Designing a nanobody against a Bordetella pertussis TolC family protein

The target was a TolC family protein from Bordetella pertussis: MRSYLNLQNAFAQREVLQRVLSQRAEVVDLTRGRKAAGLDTEVEVKQAESSLAAGRVELTRNETTIAQLRNQVAALAGAGPVRGQALAPVALT

The starting nanobody, numbered sequentially along its chain: QVQLVESGGGLVQAGGSLRLSCAASGRTLSYSTMAWFRQAPGKEREFVAAVDWEGSTNYADSVKGRFTISRDNAKNTVFLQMNSLKPEDTAVYYCAADYPGGASSGDYWYSYWGQGTQVTVSS

All structures and effects on binding described here were computed, not measured.

The first candidate combined the binder swaps R27D, Y31H, E54Y and Y99P, and the predicted effect was negative. Neither it nor the starting nanobody had a reliable placement on the target, so there were no contacts to explain the difference. The starting sequence remained the baseline.

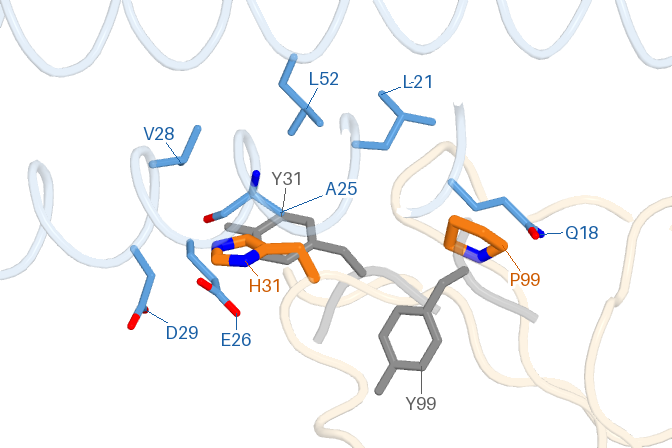
Y31H and Y99P near target residues L21, A25 and D29, with old side chains in gray, new ones in orange and the target's residues in blue. Each close-up shows one of several predicted models, with close polar atoms joined by dashes; a bond that most other predictions lack is treated as absent in the text.

Y99W, P100M, G101P and Y108V, all in the binder's CDR3 loop, gave a predicted loss. The binding mode was still uncertain, leaving the cause unclear, and the swaps were dropped.

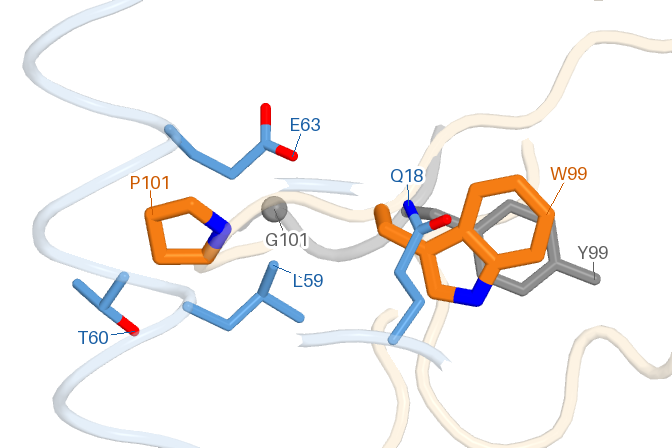
Y99W and G101P near target Q18, L59 and E63, with the old binder laid onto the new pose.

S32Y, in CDR1, left predicted affinity about the same. Neither the serine nor the larger tyrosine could be assigned a dependable partner, and the baseline stayed as it was.

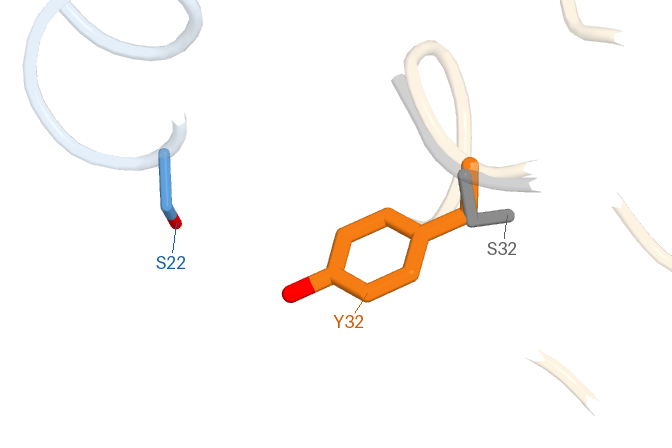
S32Y beside target S22.

Y31H, Y99F, G101A and W109L together produced a predicted gain, and the nanobody now settled into a credible pose. In CDR1, H31 lay against the target's A25, V28 and L52, hydrogen-bonded to its D29 and made a backbone hydrogen bond with its R56. In CDR3, F99 rested on target S22, while A101 only grazed target L59 and E63. L109 packed against target R14 and E63, with a backbone hydrogen bond to R14.

Histidine offers both a flat face and polar nitrogens, which plausibly suited a patch where nonpolar side chains adjoin an aspartate. Still, Y31H had also been in the first candidate, and no single swap could take the credit. All four entered the baseline.

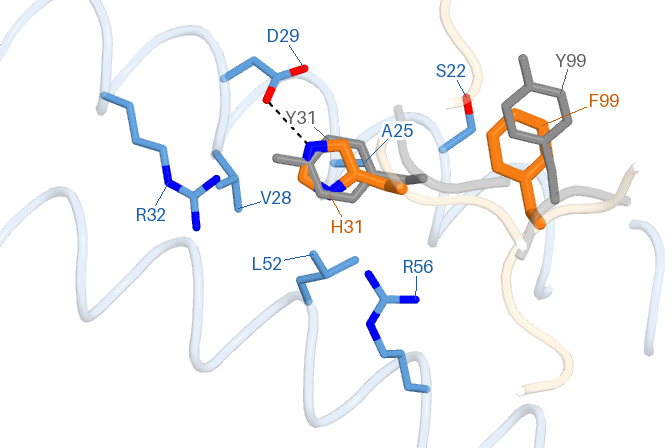
Y31H and Y99F among target S22, A25, V28, D29, L52 and R56.

The CDR3 swap G102D brought a large predicted loss. The glycine had no lasting contact with the target, yet with aspartate the pose became uncertain. The loop may have needed glycine's flexibility or lacked room for a charged side chain, so G102 stayed.

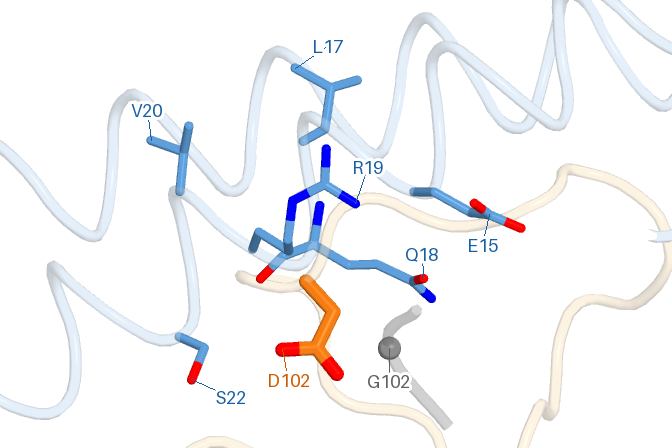
G102D near target E15, Q18 and R19, with the variant laid onto the earlier pose.

Y108W was expected to reduce affinity. The binder's tyrosine had packed against target F11, I66 and R70, where a ring could meet both hydrophobic side chains and the long stem of an arginine. Tryptophan gave no reliable pose, perhaps because its double ring fitted that space poorly, and it was set aside.

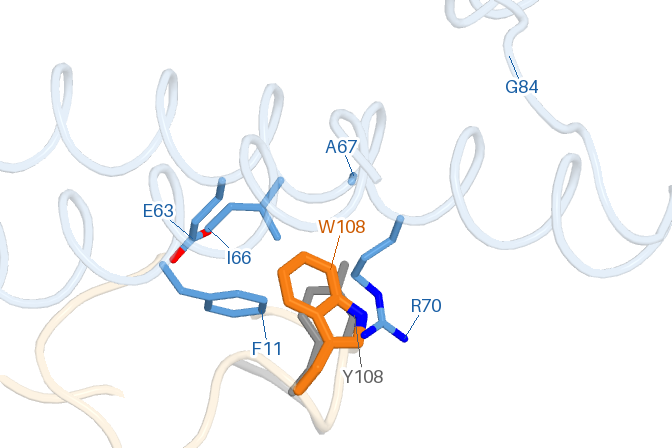
Y108W near target F11, I66 and R70.

For F99L, P100I, Y108W and S111L, the predicted effect was strongly negative. Binder P100 had only brushed target R56 and L59, and S111 had just reached target Q18, but F99 and Y108 had both supplied packing. The new, greasier loop had no clear placement. Y108W was already unfavorable alone, though the others' share was unknown, and none was kept.

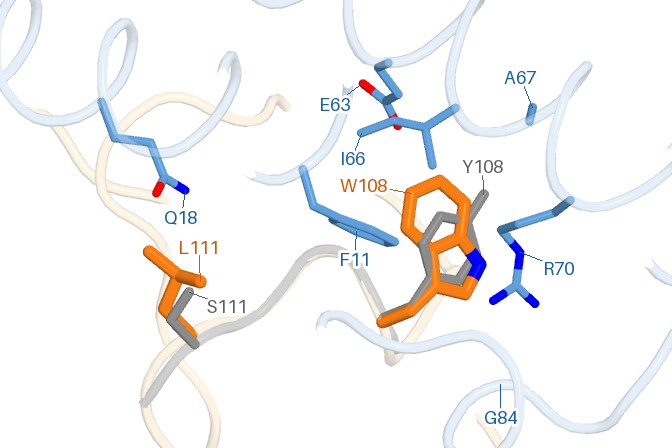
Y108W and S111L near target F11, Q18 and R70, with the variant laid onto the earlier pose.

A large predicted loss followed F99M, A101R, Y108V and L109F. These replaced the binder residues packing on target S22, on F11, I66 and R70, and on R14 and E63, and put a long, charged side chain where a small alanine had been. Any of them might have unsettled the pose, and the baseline was unchanged.

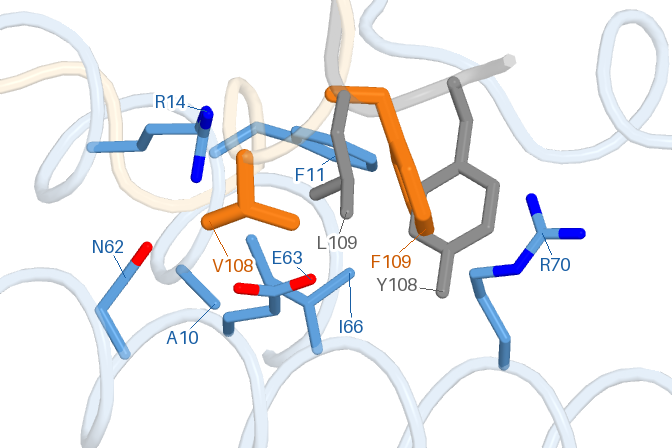
L109F and Y108V near target F11, R14 and E63, with the variant laid onto the earlier pose.

L109T on its own had a negative predicted effect, and no dependable pose remained. Leucine had lain against target R14 and E63, whose charged tips sit on nonpolar stems. The shorter, more polar threonine probably covered those stems less well, and it may have disturbed the backbone hydrogen bond to R14. Leucine was retained.

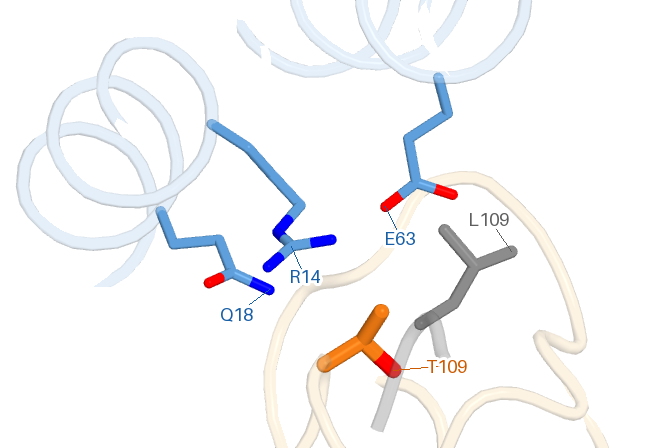
L109T near target R14, Q18 and E63.

F99V, P100W, A101N and D107K were expected to reduce affinity sharply. Of the binder residues replaced, only F99 had packed firmly, on target S22, while P100 and A101 made glancing contacts and D107 had no steady one. Losing the ring, reshaping the loop or reversing a charge could each have left the pose uncertain. The set was discarded.

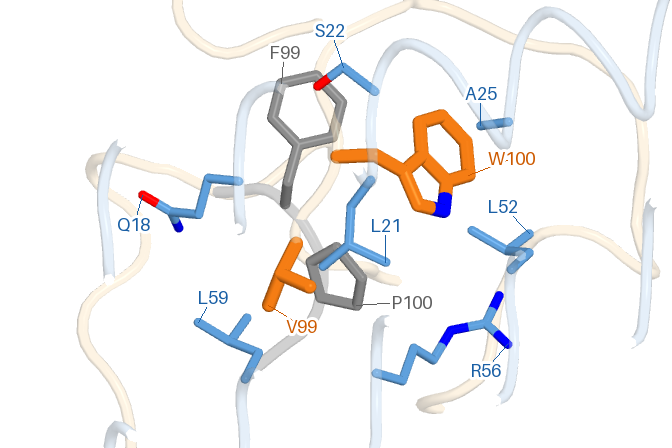
F99V and P100W near target L21, S22, R56 and L59.

The CDR1 swap R27M gave a predicted gain. Arginine had hydrogen-bonded to target S22, whereas methionine made no persistent contact, so the swap's own contacts did not explain the result. Removing a positive charge near an arginine-rich surface may have helped. M27 joined the baseline, in which binder F99 now packed on target Q18 and L21 as well as S22.

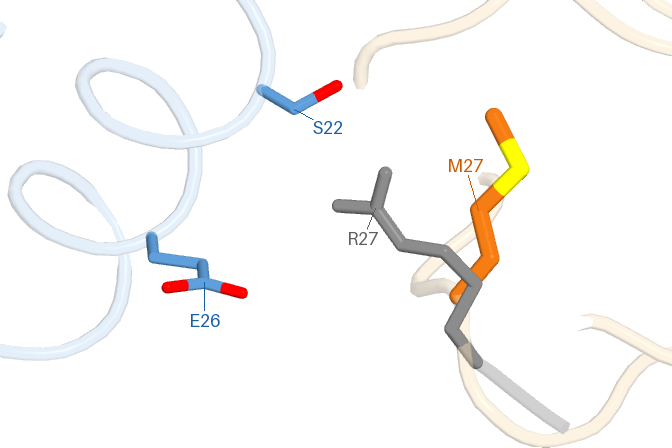
R27M near target S22 and E26.

With F99W, the predicted effect was strongly negative. Tryptophan kept the contact with target S22 and gained a backbone hydrogen bond with Q18, but gave up phenylalanine's packing on Q18 and L21. Binder H31 also lost its packing on target V28 and L52 and its backbone bond with R56. The larger ring seemed to shift the nanobody enough to loosen CDR1, so F99 stayed.

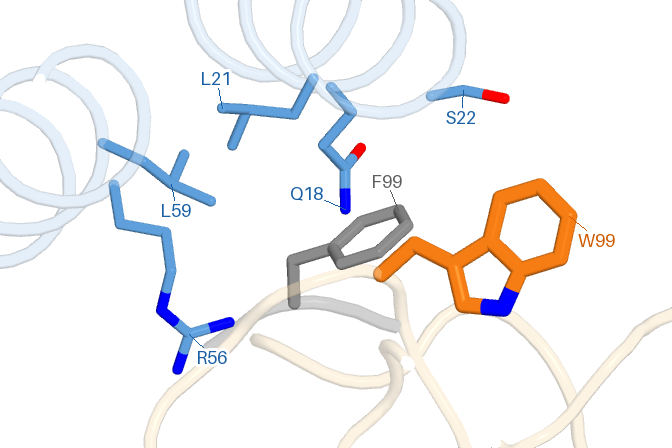
F99W among target Q18, L21, S22 and L59.

H31P led to a large predicted loss. The binder's histidine had tied together target A25, V28, L52, D29 and R56, and with proline the pose was no longer trustworthy. Proline cannot donate a hydrogen bond and restricts the backbone, either of which could have mattered here. Histidine was kept.

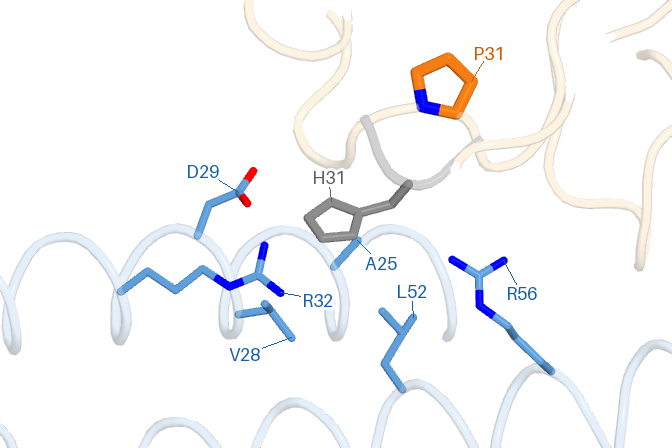
H31P near target A25, V28, D29 and R56, with the variant laid onto the earlier pose.

S32Y, tried on the current baseline, was expected to enhance affinity greatly. Serine had made no steady contact, but tyrosine reached target S22 and hydrogen-bonded to it. Elsewhere, binder T28 gained packing on target D29, and binder F99 on target L59. The same swap had been neutral in the starting nanobody, which suggested that its extra reach paid off only once other residues had established a pose. Y32 was carried forward.

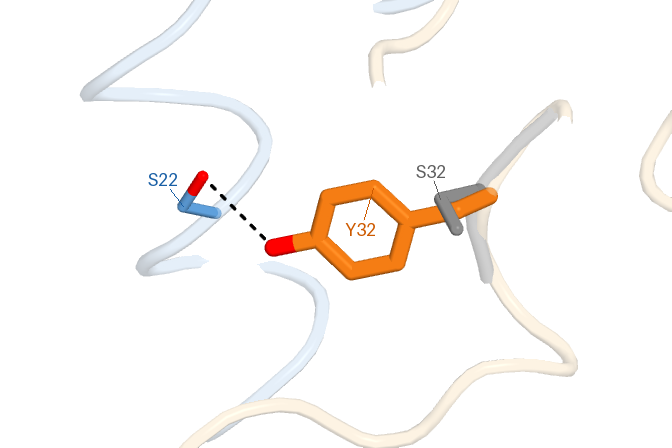
S32Y beside target S22.

The predicted effect of D98V, F99L, Y108W and Y112R was strongly negative. Binder D98 had formed a salt bridge with target R14, which valine could not make. The set also replaced the rings packing on target Q18, L21, S22 and L59 and on F11 and R70, along with a tyrosine that skimmed Q18 and S22. No reliable pose survived, the blame could not be divided, and the baseline held.

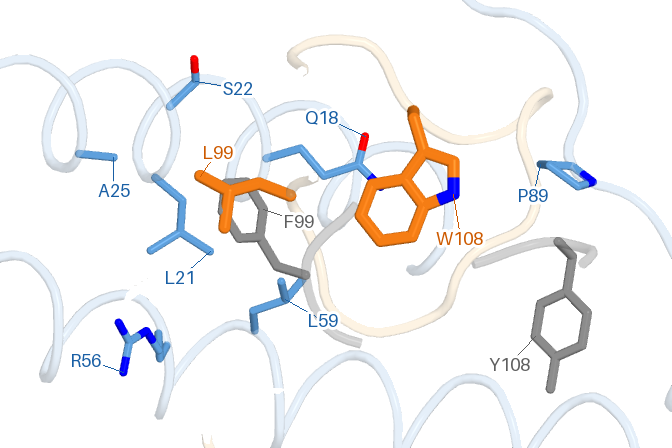
F99L and Y108W, with target Q18, L21, S22 and L59.

W53E, in CDR2, produced a large predicted loss. Tryptophan had packed against target R56, and glutamate kept contact with it and even added a salt bridge. However, binder F99 lost its packing on target Q18 and L59. The broad ring probably seated the nanobody better than an exposed charge pair could, and W53 remained.

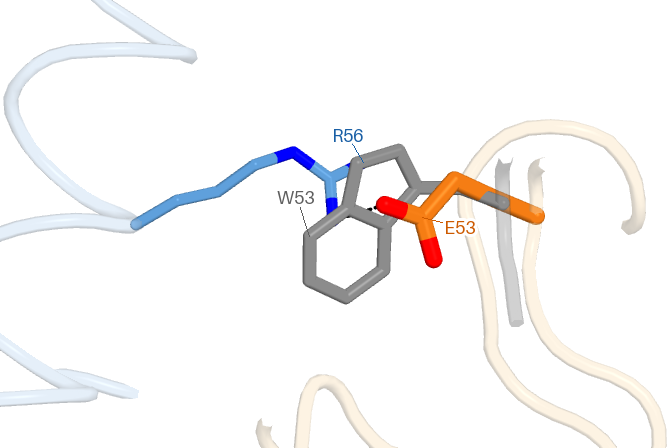
W53E beside target R56.

F99R, P100E, D107F and Y108P were expected to reduce affinity substantially. Binder P100 had only lightly touched target R14 and E63, and D107 had no stable partner, but F99 and Y108 were the main packing rings of CDR3. Replacing them with arginine and proline was a plausible, though not isolated, reason that the pose became uncertain. None of the swaps was adopted.

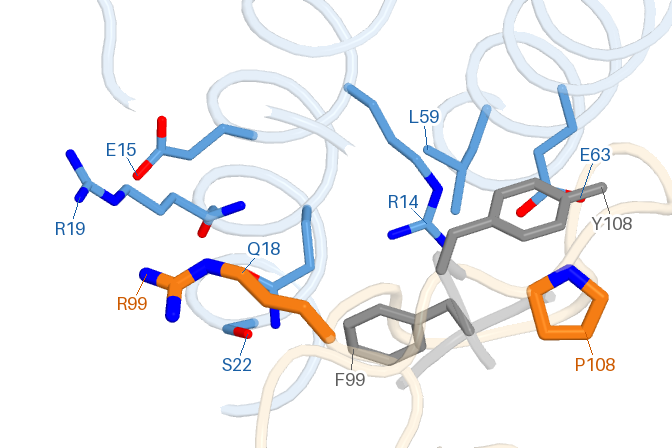
F99R and Y108P near target R14, Q18, S22 and L59, with the variant laid onto the earlier pose.

F99V alone resulted in a large predicted loss, with no dependable pose. Valine is hydrophobic but was probably too short to span target Q18, L21, S22 and L59 as phenylalanine had. Since tryptophan had also fared badly, the site appeared to select for size and shape, and F99 was kept.

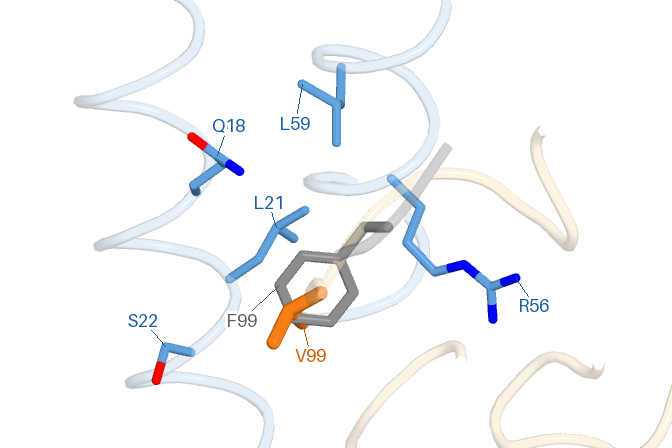
F99V among target Q18, L21, S22 and L59.

The best design overall carried R27M, Y31H, S32Y, Y99F, G101A and W109L, with a confidently modelled interface and a large predicted gain over the start.

Its sequence was: QVQLVESGGGLVQAGGSLRLSCAASGMTLSHYTMAWFRQAPGKEREFVAAVDWEGSTNYADSVKGRFTISRDNAKNTVFLQMNSLKPEDTAVYYCAADFPAGASSGDYLYSYWGQGTQVTVSS

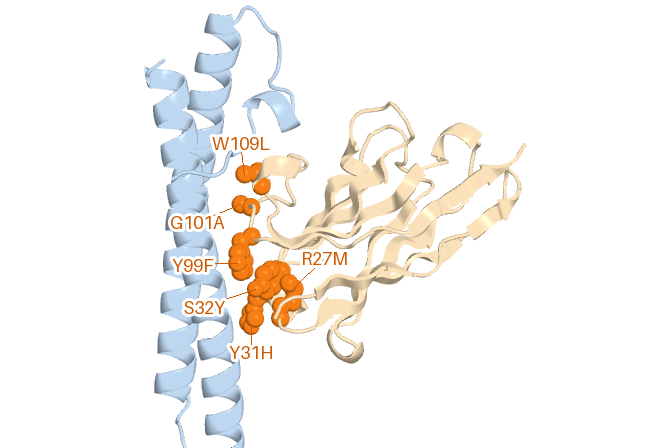
The final complex, with the target in pale blue, the binder in pale orange and side chains that differ from the start as orange spheres.

On this helical surface, the predictions favored well-fitted rings supported by a few polar bonds. In the binder's CDR3, that meant phenylalanine at 99 across target Q18, L21, S22 and L59, tyrosine at 108 against target F11 and R70, and leucine at 109 along target R14 and E63. Binder D98 supplied a salt bridge to R14, though it was never changed alone. In CDR1, they favored histidine at 31, packing on target A25 and V28 and bonding with D29 and R56, and a tyrosine at 32 long enough to reach target S22. Binder T28 added a hydrogen bond to target D29, and uncharged methionine was preferred to arginine at 27. In CDR2, tryptophan at 53 was the favored partner for target R56.

The predictions disfavored tryptophan at binder positions 99 and 108, smaller side chains at 99 and 109, proline at 31 and aspartate in place of G102. They also argued against trading aromatic packing for a new hydrogen bond or salt bridge when the rest of the interface loosened as a result.